The binder, a nanobody, covers a patch of a GNAT family acetyltransferase from Pseudomonadota. Strands carrying exposed hydrophobic side chains form much of this surface, and loops rich in aspartate, asparagine and histidine border it. All structures and binding effects here are computed estimates that experiments would have to confirm. Numbering runs sequentially along each chain, without an antibody scheme.

Target: MRVADHCLAVADLWVMSDDDDHAVAFMGLTDNSIDSLFVSPAHAGKGIGRQLVEHARSLAGPLMVDVNEQNLPAVGFYGRLGFRVTGQSERDNDGRPHPLLHMAMV

Starting binder: EVKLVESGGGLVQPGGSLRLSCAASGSISRFYLMGWYRQTPGKQRDLVADILIVGKISYGDSVKGRFTISRDNTKNTVYLQMNSLKPEDTAVYYCYGFAKFGLEYWGQGTQVTVSS

In the starting model, binder Tyr32, Leu33, Leu52, Val54, Tyr96 and Phe98 cover a hydrophobic stretch made of target Leu13, Val15, Phe26 and Phe38. To one side, binder Lys56 forms a salt bridge with target Asp21. To the other, binder Phe101 hydrogen-bonds backbone to backbone with target Asp35. Each trial modifies the working design, the best so far, and is compared with it.

Trial 1 pairs Ile28Asn in CDR1 with Val54Ser in CDR2, and the flag on it is a predicted loss of affinity. Binder Ile28 only grazes target Arg96, while Val54 rests against target His6 and Leu13. The variant cannot be placed reliably on the target. Serine may offer too little nonpolar surface, though the substitutions cannot be judged separately, and neither is kept.

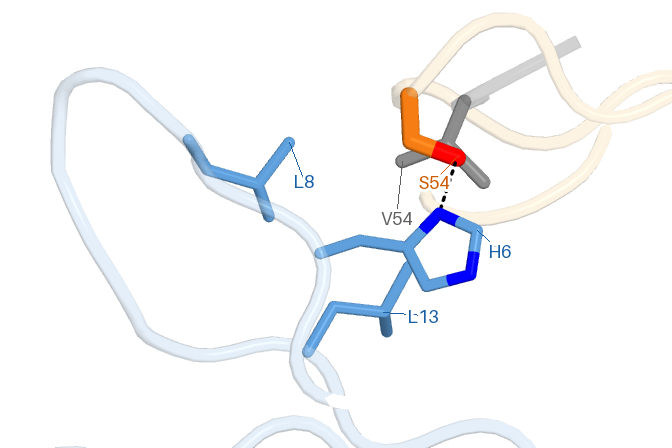
Val54Ser beside target His6, Leu8 and Leu13, with the old side chain gray, the new one orange and target residues blue. Each close-up shows one of several predicted models, with close polar atoms joined by dashes; some don't hold up in repeat predictions, and the text doesn't count them.

Were the binder to take on Leu52Phe and Phe98Tyr, as in trial 2, the predicted result would be a large loss of binding. Binder Leu52 in CDR2 lies against target Val15 and Phe26, and Phe98 in CDR3 against target Phe26, Leu37 and Phe38. No dependable binding mode emerges. Enlarging both side chains around the same target ring may crowd it, and the starting sequence remains the working design.

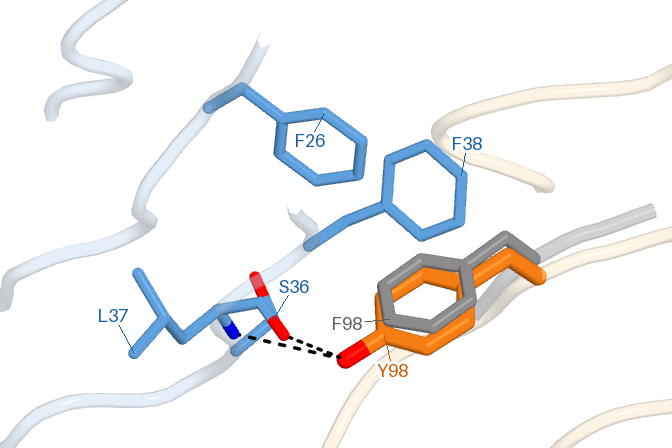
Phe98Tyr with target Phe26, Ser36, Leu37 and Phe38.

In trial 3, predicted binding under Val54Tyr is improved. Where the valine meets target His6 and Leu13, the tyrosine lies across Leu13 and Val15, so its ring plausibly covers more of the hydrophobic strand surface. Binder Tyr37, in the framework, also reaches target Pro41, while binder Ser27 loses a backbone hydrogen bond to target Arg96. Tyr54 enters the working design.

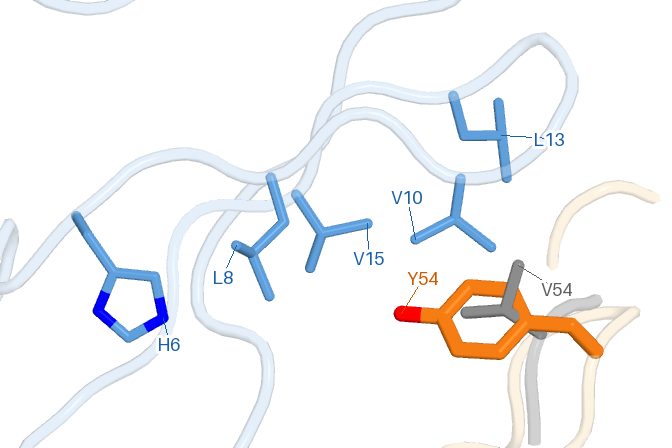
Val54Tyr with target His6, Leu8, Val10, Leu13 and Val15.

Trial 4, Tyr32Phe with Lys56Arg, is flagged for a large predicted loss of affinity. Binder Tyr32 in CDR1 hydrogen-bonds to target Asp35. Binder Lys56 in CDR2 has its salt bridge to target Asp21, plus hydrogen bonds to that residue's backbone and to target Ser17. The variant's position is uncertain, and it is dropped. Arginine keeps the charge, but its broad tip may not fit where the compact amine does. The missing hydroxyl at 32 could also contribute.

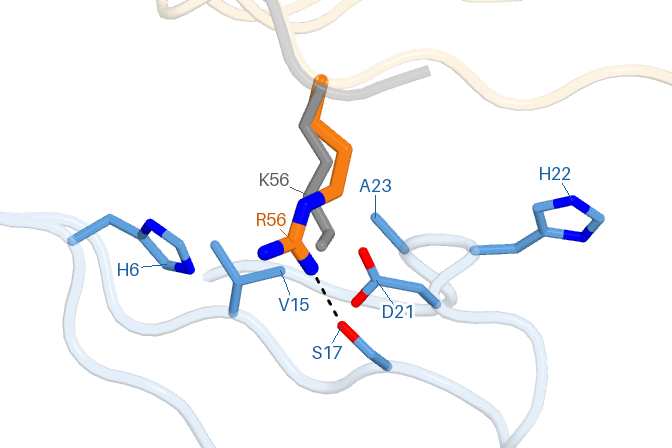
Lys56Arg with target His6, Val15, Ser17, Asp21, His22 and Ala23.

With Tyr54Val and Phe101Gly in trial 5, the expected result is essentially no change in binding. Binder Val54 touches only target His6. In CDR3, Gly101 gives up the ring's contacts with target Asp66, Asp92 and Leu100, but keeps the main-chain pairing with target Asp35 and adds another hydrogen bond to it. That backbone bonding may offset the lost packing. The working design is unchanged.

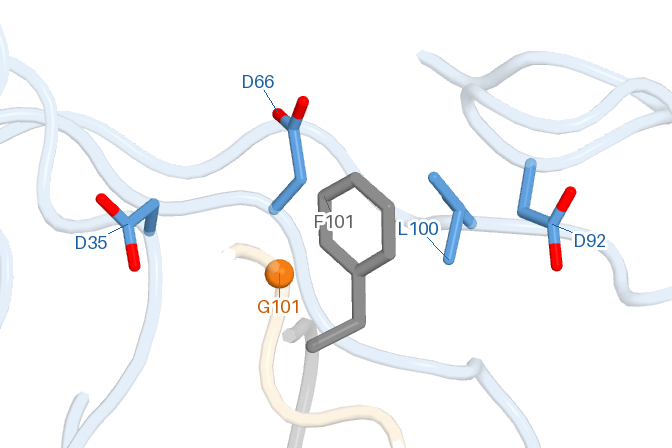
Phe101Gly with target Asp35, Asp66, Asp92 and Leu100.

Binding under trial 6's Leu33Asp and Phe98Met is predicted to be severely impaired. Binder Leu33 in CDR1 and Phe98 both sit against target Phe26 and Phe38, and the variant finds no convincing placement. Burying a carboxylate against these rings is probably costly, and methionine lacks the flat face of phenylalanine. Either could be responsible, and both are discarded.

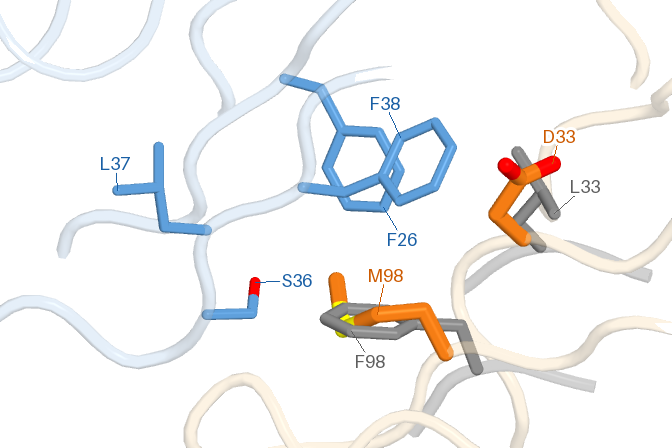
Leu33Asp and Phe98Met with target Phe26, Ser36, Leu37 and Phe38.

Trial 7 combines Arg30Trp in CDR1 with Lys100Arg in CDR3, and the flag is a predicted gain in affinity. Binder Arg30 has no consistent partner, whereas the tryptophan settles against target Val10. Binder Lys100 simply lies beside target Asp35, whereas the arginine forms a salt bridge with it. The new hydrophobic contact and the new charge pair may each help, and both substitutions are carried forward.

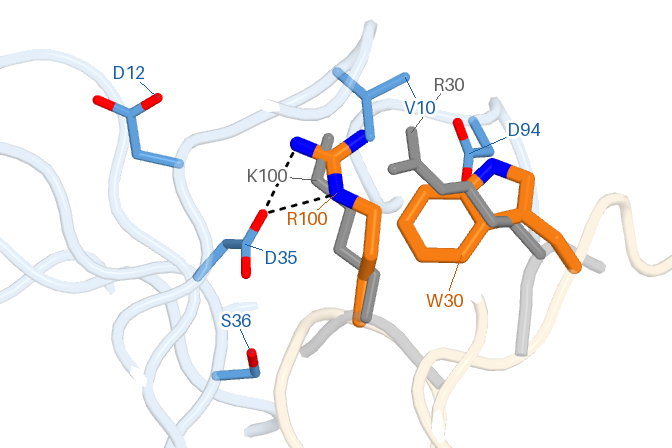
Arg30Trp and Lys100Arg with target Val10, Asp12, Asp35, Ser36 and Asp94.

Were the binder to adopt Tyr54Thr and Phe101Gly, as in trial 8, the modelled result would be a loss of binding. Binder Thr54 retains target His6 but leaves Leu13 and Val15. Gly101 keeps the backbone pairing with target Asp35, but loses the one Phe101 now makes with target Asn68, along with the ring's packing. Glycine is tolerated in trial 5, so the polar threonine or the altered background may explain the difference. Neither substitution is kept.

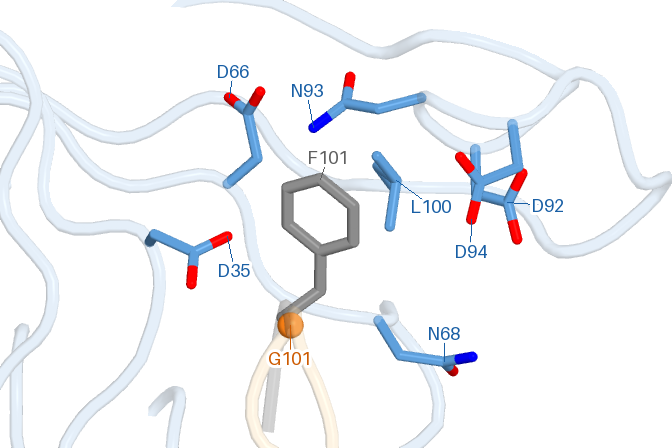
Phe101Gly with target Asp35, Asp66, Asn68, Asp92, Asn93, Asp94 and Leu100.

In trial 9, computed binding under Ser29Lys and Phe98Ile is greatly impaired. Binder Ser29 in CDR1 just brushes target Arg96, and the lysine reaches target Asp94 without a salt bridge. Binder Ile98 still meets target Phe26 and Phe38 but no longer Ser36 or Leu37, and binder Tyr96 loses target Phe38. The branched side chain probably fills this site less well than a ring does. The pair is set aside.

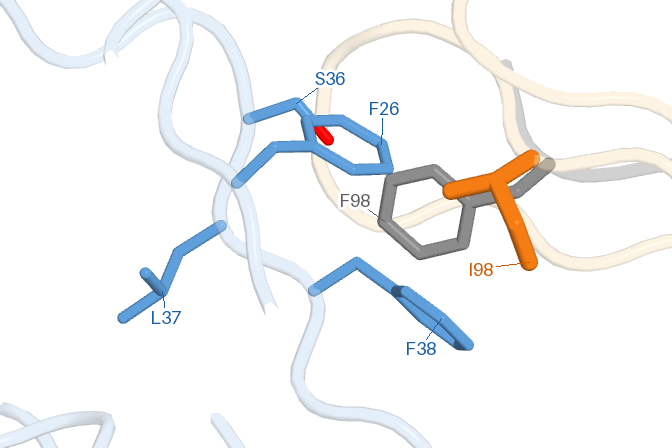
Phe98Ile with target Phe26, Ser36, Leu37 and Phe38.

The flag on Ser58Glu with Phe98Gln, trial 10, is a large predicted drop in affinity. Binder Ser58 in CDR2 touches target His22 and hydrogen-bonds to the backbone of target Ala23. No trustworthy complex is obtained, and the working design stands. Glutamate would bring negative charge near target Asp21, and glutamine would put an amide among the hydrophobic neighbours of Phe98, so either may be at fault.

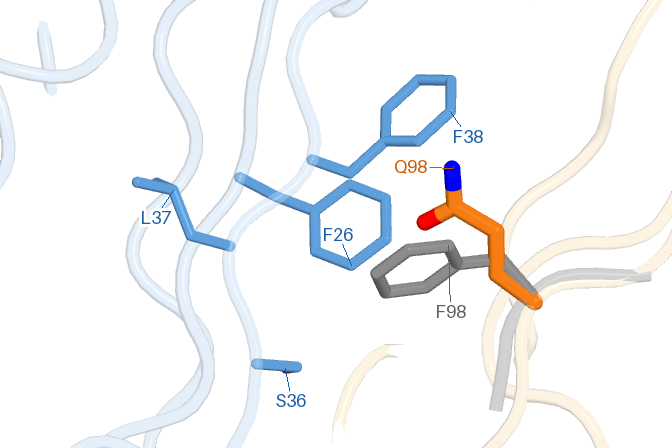
Phe98Gln, with the variant laid onto the earlier design's pose, beside target Phe26, Ser36, Leu37 and Phe38.

Were Tyr54Val and Phe98Tyr made together, as in trial 11, the predicted result would be weaker binding. Binder Val54 gives up target Val15, and nearby Lys56 loses its hydrogen bond to the backbone of target Asp21. Binder Tyr98 stays against target Phe26 and Phe38 and hydrogen-bonds to the backbone of target Leu37. The site can evidently hold a tyrosine, but the reversion at 54 obscures its effect. Neither is retained.

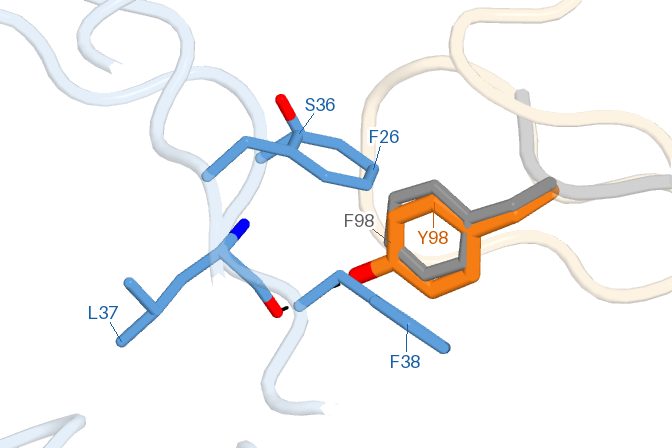
Phe98Tyr beside target Phe26, Ser36, Leu37 and Phe38.

Binding under Tyr32Leu and Phe101Tyr, trial 12, is predicted to be improved. Binder Leu32 keeps target Leu13 and Phe26 while shedding the tyrosine's other contacts, including the hydrogen bond to target Asp35. Binder Tyr101 preserves the backbone pairing and ring packing, and adds contact with target Val67 and a hydrogen bond to target Asn93. Binder Arg100 also gains a salt bridge to target Asp94. A hydroxyl seems well suited to this polar rim, although the credit cannot be divided. Both substitutions join the working design.

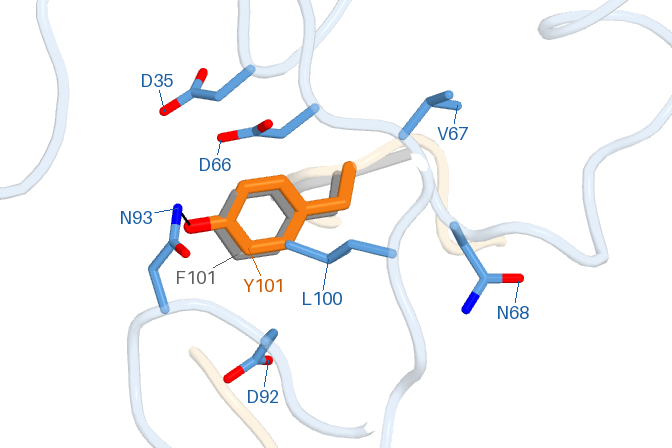
Phe101Tyr with target Asp35, Asp66, Val67, Asn68, Asp92, Asn93 and Leu100.

Trial 13 introduces Trp30Arg and Leu103Glu, and is flagged for a steep predicted loss of affinity. Binder Arg30 scarcely reaches target Val10. In CDR3, Glu103 replaces the leucine's packing against target Asn68 and His98 with hydrogen bonds to them, and binder Tyr54 loses a hydrogen bond to target His6. The new bonds may not repay the lost nonpolar contact and the cost of desolvating a carboxylate. The variant is not kept.

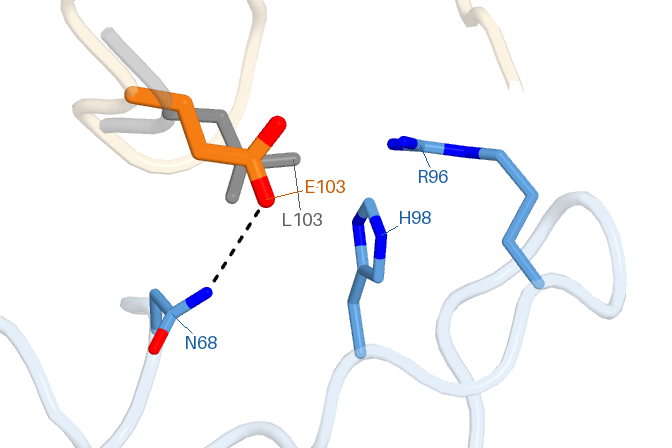
Leu103Glu with target Asn68, Arg96 and His98.

Were the binder to carry Ser29Leu and Tyr96Gly, as in trial 14, a large loss of binding would be expected. Binder Ser29 is marginal to the interface, and the leucine finds no lasting partner. In CDR3, Gly96 forfeits the tyrosine's contact with target Phe38. Binder Trp30, Leu32 and Lys56 also lose target Val10, Leu13 and Val15 respectively, which suggests that the binder shifts, perhaps for lack of support from Tyr96. Both substitutions are dropped.

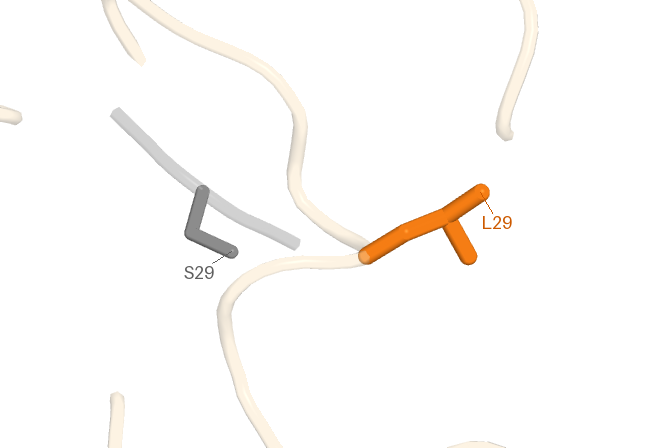
Ser29Leu, with the old binder laid onto the new pose and no target residue close enough to be drawn.

In trial 15, modelled binding under Arg100Asn is impaired. The binder's asparagine still touches target Asp35, but the salt bridges to Asp35 and Asp94 disappear. As this is the only substitution, it points to the value of a long, positive side chain between these target aspartates. Arg100 stays.

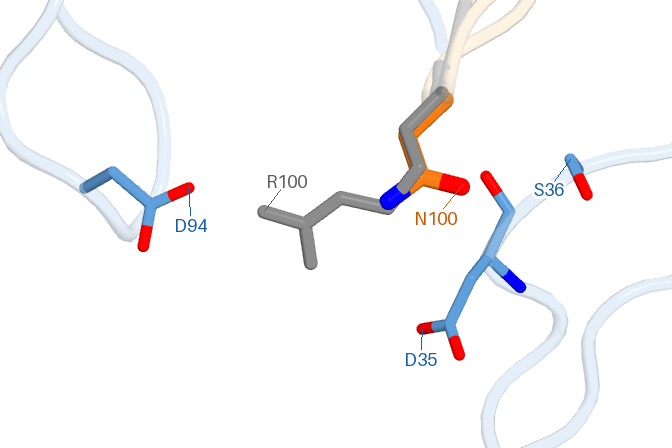
Arg100Asn with target Asp35, Ser36 and Asp94.

The flag on Ser27Ala, trial 16, is little or no predicted effect on affinity. Binder Ser27 in CDR1 hydrogen-bonds to target Arg96, while the alanine only skims target Arg96, Pro97 and His98. A bond at the edge of the interface competes with water and may be worth little. The working design keeps serine.

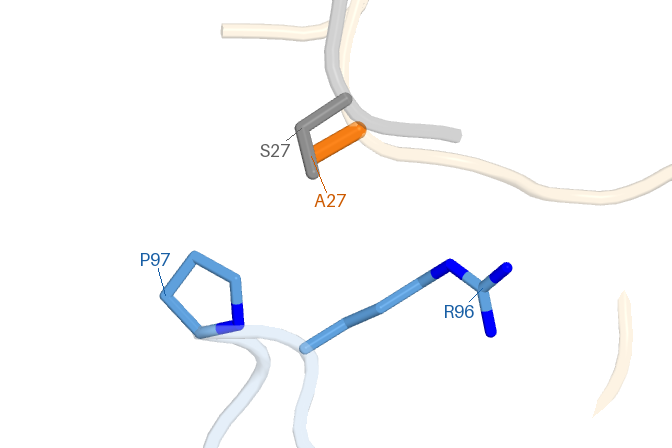
Ser27Ala with target Arg96 and Pro97.

Were the binder to take on Tyr101Val, as in trial 17, the computed result would be a large loss of binding. Binder Tyr101 pairs with the backbones of target Asp35 and Asn68, and the valine variant has no reliable placement. Loss of the ring seems an incomplete explanation, since glycine holds its position in trials 5 and 8. Valine's branching close to the main chain may obstruct the pairing. Tyr101 is retained.

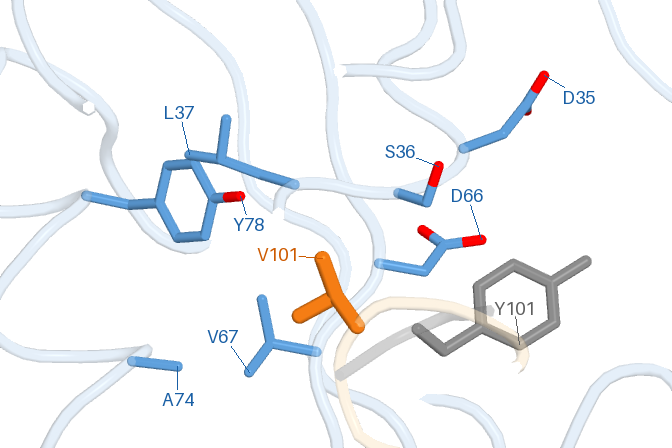
Tyr101Val with target Asp35, Ser36, Leu37, Asp66, Val67, Ala74 and Tyr78.

In trial 18, predicted binding under Leu32Ala is severely impaired. Binder Leu32 spans target Leu13 and Phe26, and with alanine the model settles on no clear complex. A methyl group probably leaves a gap where leucine or tyrosine supplies hydrophobic bulk. Leu32 remains.

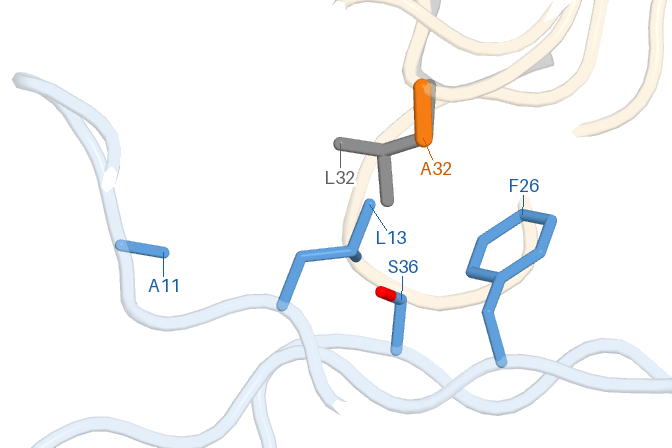
Leu32Ala with target Ala11, Leu13, Phe26 and Ser36.

The best design overall is the one from trial 12, carrying Arg30Trp, Tyr32Leu, Val54Tyr, Lys100Arg and Phe101Tyr. It is predicted to bind far better than the starting design, and its interface is modelled with confidence.

Final binder: EVKLVESGGGLVQPGGSLRLSCAASGSISWFLLMGWYRQTPGKQRDLVADILIYGKISYGDSVKGRFTISRDNTKNTVYLQMNSLKPEDTAVYYCYGFARYGLEYWGQGTQVTVSS

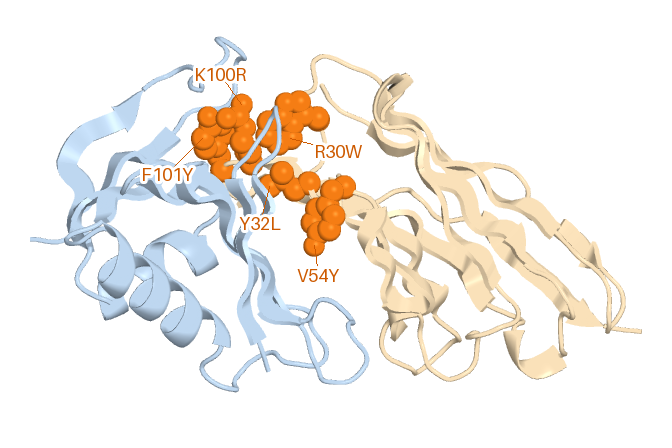
The whole final complex, with the target pale blue, the binder pale orange and the side chains that differ from the start as orange spheres.

The predictions favor a binder that covers the target's hydrophobic strands closely. Leucines at binder positions 32, 33 and 52 surround target Phe26, Phe98 and Tyr96 cover target Phe38, and Tyr54 reaches target Val15. At the edges, the favored design places Trp30 on target Val10 and Leu103 against target Asn68 and His98. On the acidic rim, the predictions favor Arg100 between target Asp35 and Asp94, and Tyr101 with its backbone paired to target Asp35 and Asn68. Binder Lys56 stays paired with target Asp21, and Ser58 with the backbone of target Ala23.

The clearest things to avoid, each tested alone, are alanine at binder position 32, valine at 101 and a neutral asparagine at 100. Paired substitutions argue less directly against replacing Phe98 or Tyr96, putting small polar residues at 54, or adding carboxylates at 33, 58 or 103. The side-chain hydrogen bond at position 27 appears dispensable.